# Reshaping a nanobody interface with the toxin CcdB

The starting design is a 123-residue nanobody modelled against the toxin CcdB from Alteromonadaceae.

Target sequence: MNQFDVYINPIAKGRVLYPYVCCLQSELLYGLSTRVVCFVTGDATVAFDKVSVPISINDTEFHLCMNVMATIESNRLSDLVCNVIDSRDGIVNAYDALLMGI

Starting nanobody: QVQLVETGGGLVQPGGSLRLSCTASGFTVNDDLMNWVRQAPGKGLEWLSRILPGSDDTKYADSVKGRFTISRDNAKNTLYLQMNSLQPDDTAVYFCARVNLRPIVSADDVFSWGQGTQVTVSS

Numbering runs sequentially along each chain and follows no antibody convention. The structures and all effects on binding are a prediction model's presumably reasonable guesses, and none is measured.

The binder's CDR3 loop pairs its backbone with target Thr71 through Val105 and Ala107, while its Asp108 forms a salt bridge with target Arg76. Binder Phe111 nestles among target Ile11, Gly14, Tyr18 and Phe39. The framework covers target Lys13, Val16 and Leu17, and CDR1 and CDR2 meet the target loop around Thr45. Each variant is made from, and compared with, the best design so far, called the reference.

## The surface around target Tyr18

The first variant combines Ala107→Gly and Phe111→Gly, and it underperforms badly in silico. The prediction cannot place it reliably on the target, so its contacts are unknown. The substitutions remove a methyl group from beside target Ile72 and an aromatic ring from a largely nonpolar site. Lost packing and a more flexible CDR3 could both contribute.

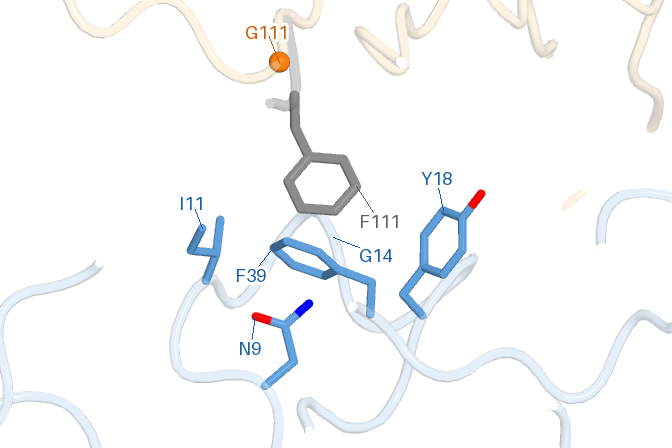
Phe111→Gly overlaid on the earlier design's pose, with the old side chain gray, the new residue orange, and target Asn9, Ile11, Gly14, Tyr18 and Phe39 blue. These views use one predicted model apiece and draw its polar contacts as dashes; the text counts only contacts that most of the models share.

With Asn35→Met and Phe111→Gln, predicted affinity falls. Met35 keeps the contact with target Leu17, although binder Trp47 loses it. Gln111 trades the ring's packing for a hydrogen bond to the backbone of target Gly14. A polar amide probably fills this site poorly, but Met35 may share the cost.

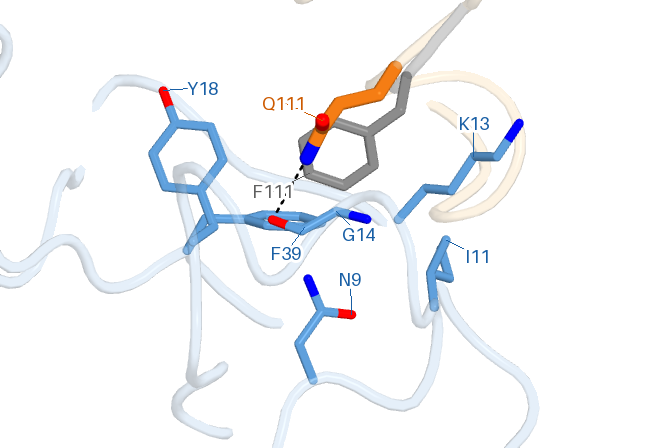
Phe111→Gln among target Ile11, Lys13, Gly14, Tyr18 and Phe39.

## The target's Asp43 loop and Thr71 strand

Lys59→His, made alone, comes out ahead in the prediction and becomes the reference. Histidine stays against target Thr45 but gives up lysine's salt bridge to target Asp43, while binder Phe111 gains contact with target Leu17. These contacts do not clearly explain the gain, although exposed salt bridges often contribute little because water competes for both charges.

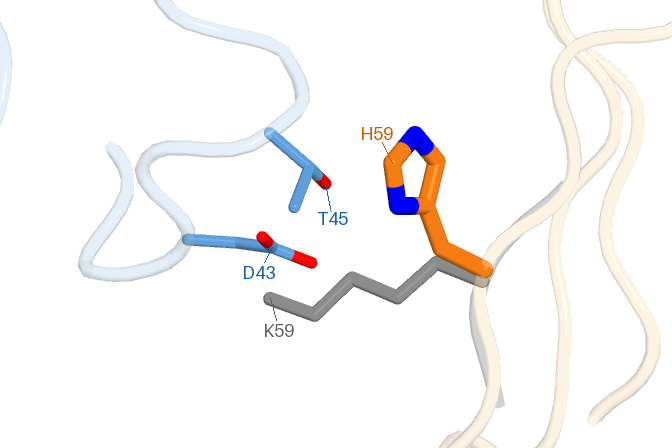
Lys59→His beside target Asp43 and Thr45.

Pairing Leu33→Val with Asp108→Trp leaves predicted affinity about level, and neither is kept. Val33 still meets target Val46. Trp108 replaces the salt bridge with packing against target Ile11, Ile72 and Arg76 and a hydrogen bond to target Glu73, while binder Ile104 loses target Met69. The gains and losses may simply cancel.

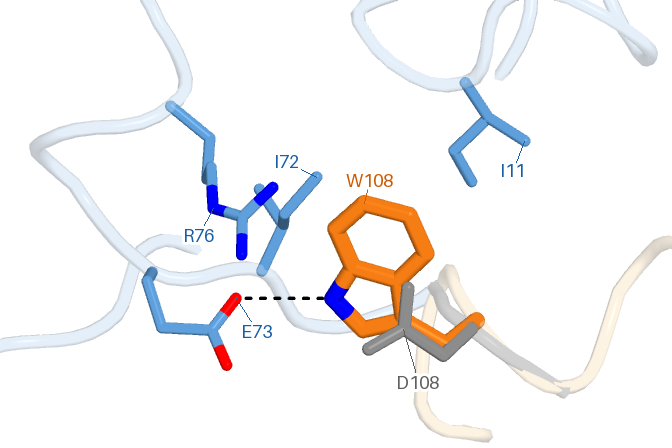
Asp108→Trp with target Ile11, Ile72, Glu73 and Arg76.

Ile104→Leu roughly ties with the reference in the calculation and is set aside. Leucine rests against target Met69 as isoleucine does, and adds a backbone hydrogen bond to it. The two similarly sized hydrophobic side chains appear interchangeable here.

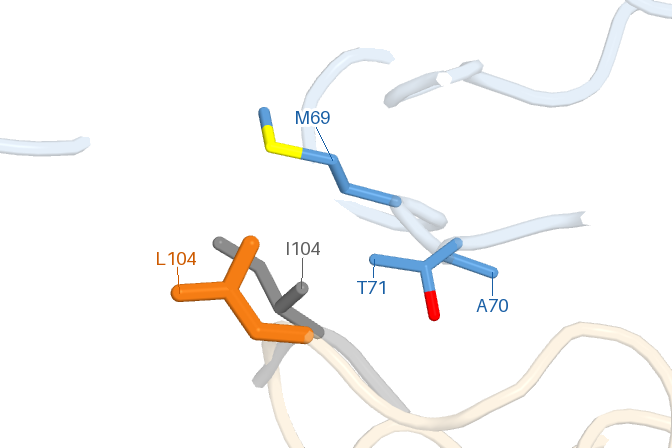
Ile104→Leu alongside target Met69, Ala70 and Thr71.

The variant carrying His59→Lys and Ala107→Ile outperforms in silico and becomes the reference. Where alanine's side chain reaches only target Ile72, isoleucine also reaches Pro10, Ile11, Phe39 and Ala70, preserving the backbone bond to Thr71. The restored Lys59 now bonds to the backbone of target Val46. Nearby, binder Trp47 gains target Ala44 and Thr45, and binder Arg50 loses its polar links to target Asp43 and Thr45. Filling a nonpolar hollow is the likelier source of the gain, since histidine was previously favored at 59, but Ile107 is not tested alone.

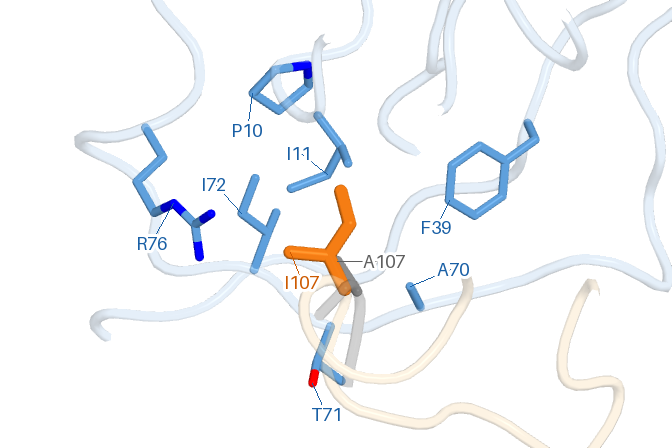
Ala107→Ile among target Pro10, Ile11, Phe39, Ala70, Thr71 and Ile72.

Together, Leu52→Met and Val110→Tyr are strongly disfavored by the calculation. Met52 keeps target Phe48 and exchanges Ala47 for Val46. Tyr110 extends beyond valine's partner, target Phe39, to Val68, Met69 and Ala70, and bonds to the Met69 backbone. However, binder Asn35 and Val37 lose target Leu17 and Val16, respectively. The larger ring may push the binder out of its seat despite the new local contacts.

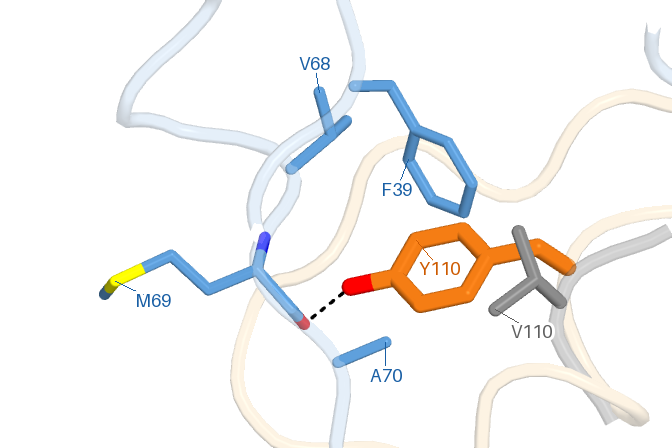
Val110→Tyr with target Phe39, Val68, Met69 and Ala70.

Val105→Ile makes no appreciable difference to predicted affinity, so valine stays. Both residues hydrogen-bond to target Thr71 through the backbone, and the extra carbon finds no new partner.

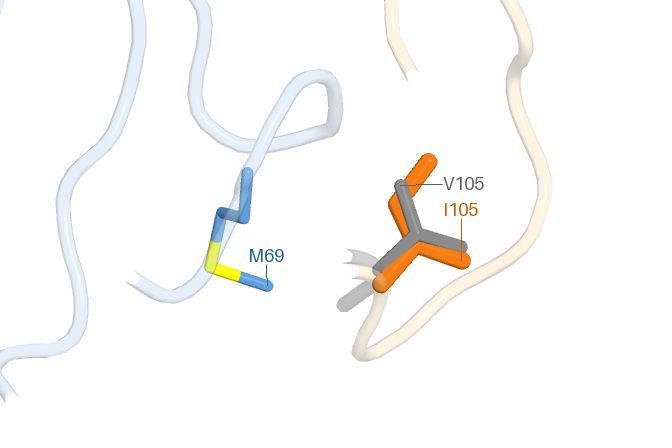
Val105→Ile near target Met69.

When Asn35→Tyr accompanies Val105→Ile, the variant comes out behind in the prediction. The bond to target Thr71 persists, but position 35 loses target Leu17 and only grazes Lys13. Binder Trp47 also leaves target Ala44 and Thr45. Because Val105→Ile alone is neutral, the tyrosine is the probable cause, perhaps through excess bulk.

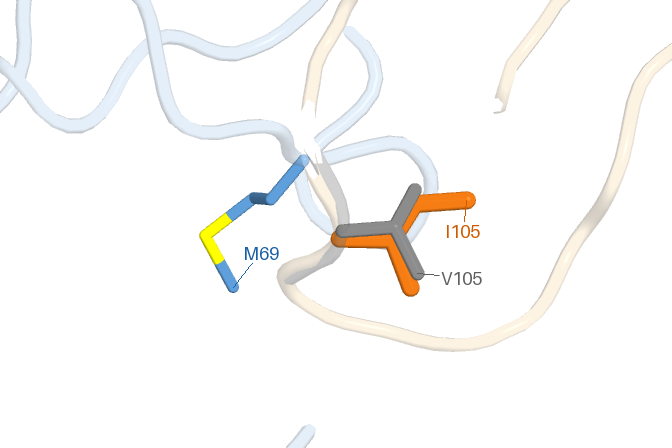
Val105→Ile near target Met69, in the variant that also carries Asn35→Tyr.

A variant with Pro53→Ile and Val105→Trp is expected to be a much weaker binder. Ile53 retains proline's contact with target Phe48, but Trp105 loses the backbone bond to target Thr71, and binder Trp47 again leaves target Ala44 and Thr45. The bulky indole may disturb the backbone pairing, though removing proline could also loosen CDR2.

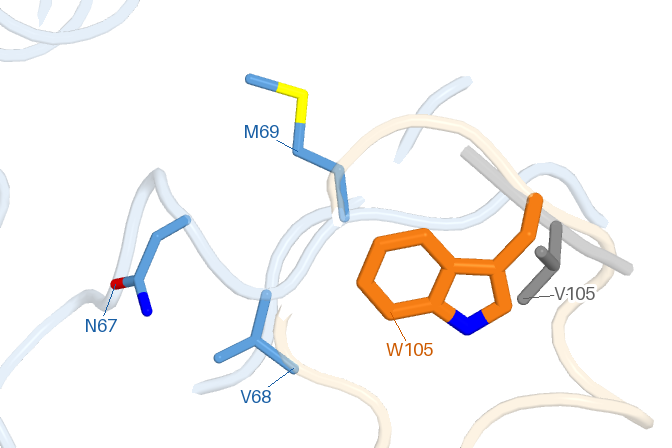
Val105→Trp beside target Asn67, Val68 and Met69.

## The target's Leu98 patch and the wider interface

The calculation favors the combination of Pro103→Leu and Ser106→Pro, which becomes the reference. Pro103 has no consistent partner, whereas leucine reaches the nonpolar side chains of target Met69 and Leu98. Pro106, like serine, only brushes target Ala70 and Thr71. Added hydrophobic burial at 103, a stiffer loop at 106, or both could explain the gain.

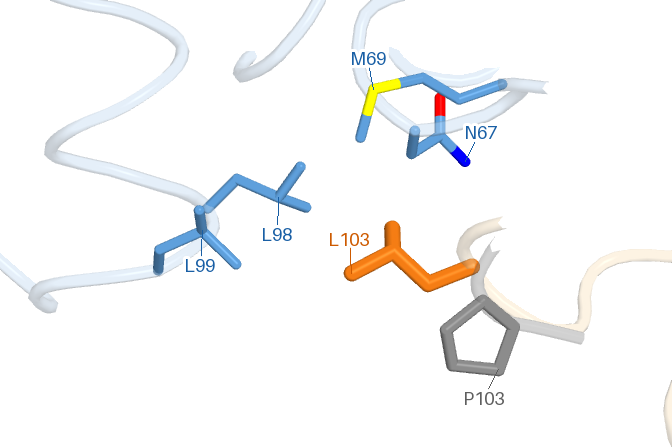
Pro103→Leu with target Asn67, Met69, Leu98 and Leu99.

With Arg50→Tyr and Phe111→Thr, predicted affinity falls sharply. Tyr50 replaces arginine's glancing contacts with packing against target Asp43 and Val46 and a hydrogen bond to Asp43. Thr111, however, gives up the ring's whole packing cluster and merely skims target Ile11 and Gly14. As in the glycine and glutamine variants, vacating this site is a plausible cause.

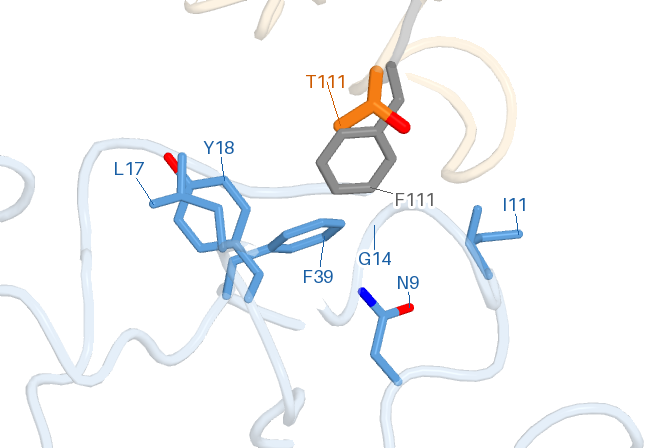
Phe111→Thr among target Ile11, Gly14, Leu17, Tyr18 and Phe39.

Leu52→Ile with Leu103→Trp underperforms in silico. Ile52 loses target Phe48 and scarcely reaches Ala47. Trp103 keeps target Leu98 but trades Met69 for Leu99. Both positions remain hydrophobic, which suggests that shape matters at one or both.

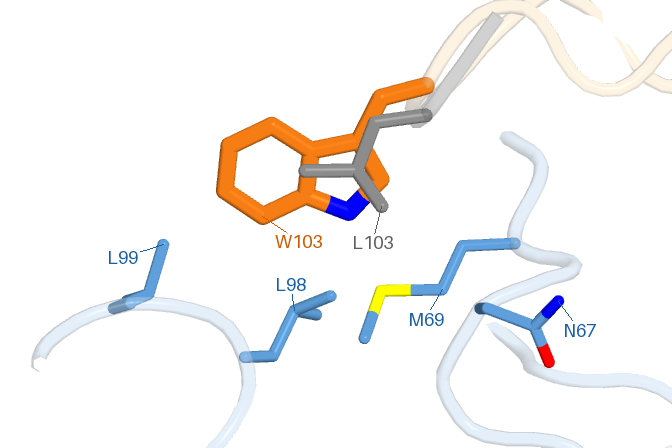
Leu103→Trp with target Asn67, Met69, Leu98 and Leu99.

The pair Leu52→Gln and Ile107→Ala is disfavored by the calculation. Gln52 gains a hydrogen bond to the backbone of target Ala47 but loses Phe48, and binder Lys59 loses its bonds to that loop. Ala107 retains only target Thr71 and Ile72. The result fits the idea that isoleucine usefully fills the hollow, without separating that effect from the CDR2 changes.

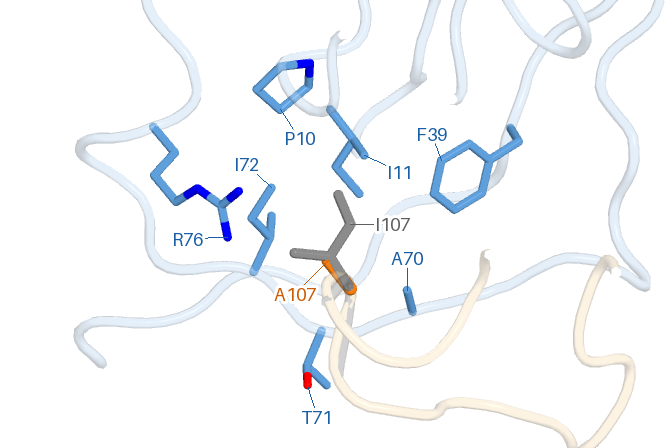
Ile107→Ala among target Pro10, Ile11, Phe39, Ala70, Thr71 and Ile72.

Leu52→His with Val105→Ile comes out about even in the prediction, and the reference stands. His52 preserves contact with target Ala47 and Phe48 and adds a bond to the Ala47 backbone, while Ile105 keeps target Thr71. Binder Leu103 loses target Leu98, so that contact may be dispensable or offset by the gains.

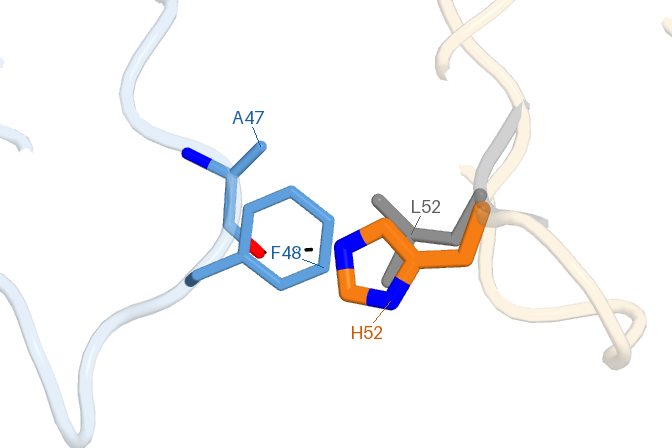
Leu52→His beside target Ala47 and Phe48.

Combining Leu103→Asn and Val105→Leu puts the variant far behind in the prediction. Leu105 maintains the backbone bond to target Thr71, but Asn103 loses target Leu98 and hardly meets Met69. A polar amide probably suits this greasy patch poorly, although losing valine's strand-favoring branched shape may also matter.

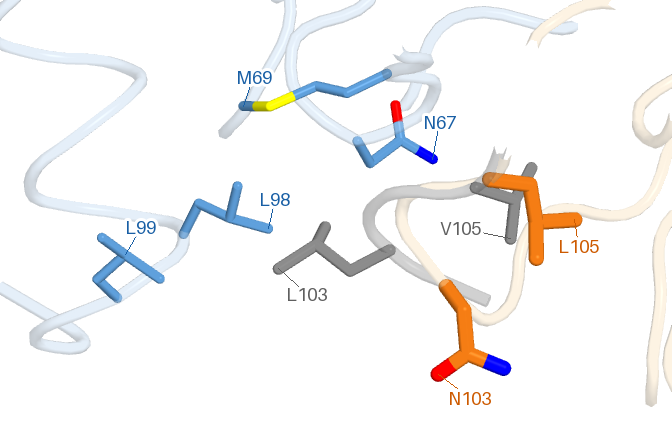
Val105→Leu and Leu103→Asn with target Asn67, Met69, Leu98 and Leu99.

## The interface as a whole

The best design carries Pro103→Leu, Ser106→Pro and Ala107→Ile, with position 59 back at lysine. It is expected to be a much stronger binder than the start, and its interface is predicted with confidence.

Final nanobody: QVQLVETGGGLVQPGGSLRLSCTASGFTVNDDLMNWVRQAPGKGLEWLSRILPGSDDTKYADSVKGRFTISRDNAKNTLYLQMNSLQPDDTAVYFCARVNLRLIVPIDDVFSWGQGTQVTVSS

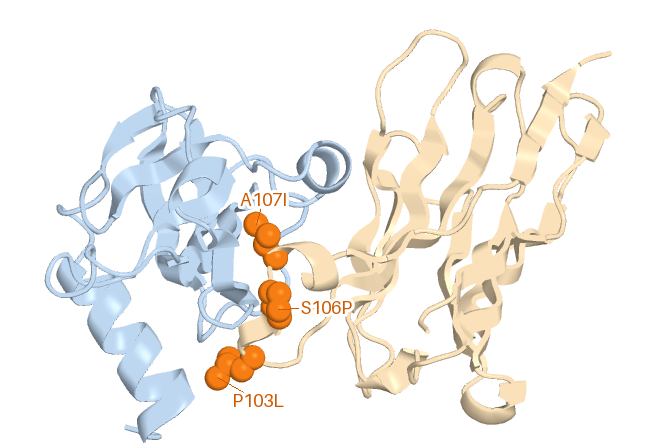
The final complex, with the target pale blue, the binder pale orange, and side chains that differ from the start as orange spheres.

The predictions favor a CDR3 that pairs its backbone with target Thr71 through positions 105 and 107 and fills the nonpolar surfaces on either side. That means phenylalanine at 111 against target Tyr18 and Phe39, isoleucine at 107 between target Ile11 and Ile72, and leucine at 103 against target Met69 and Leu98, accompanied by Pro106. These preferences are inferred from paired substitutions. The binder tolerates isoleucine or leucine at 104, valine or isoleucine at 105, and leucine or histidine at 52, where both reach target Phe48. Its framework completes the interface over target Val16 and Leu17.

The calculation disfavors variants with small or polar residues at 111, asparagine or tryptophan at 103, or large aromatic rings at 35, 105 and 110. Extra hydrogen bonds and salt bridges do not reliably raise predicted affinity. The predictions instead favor hydrophobic side chains sized to the available space, with the backbone pairing left intact.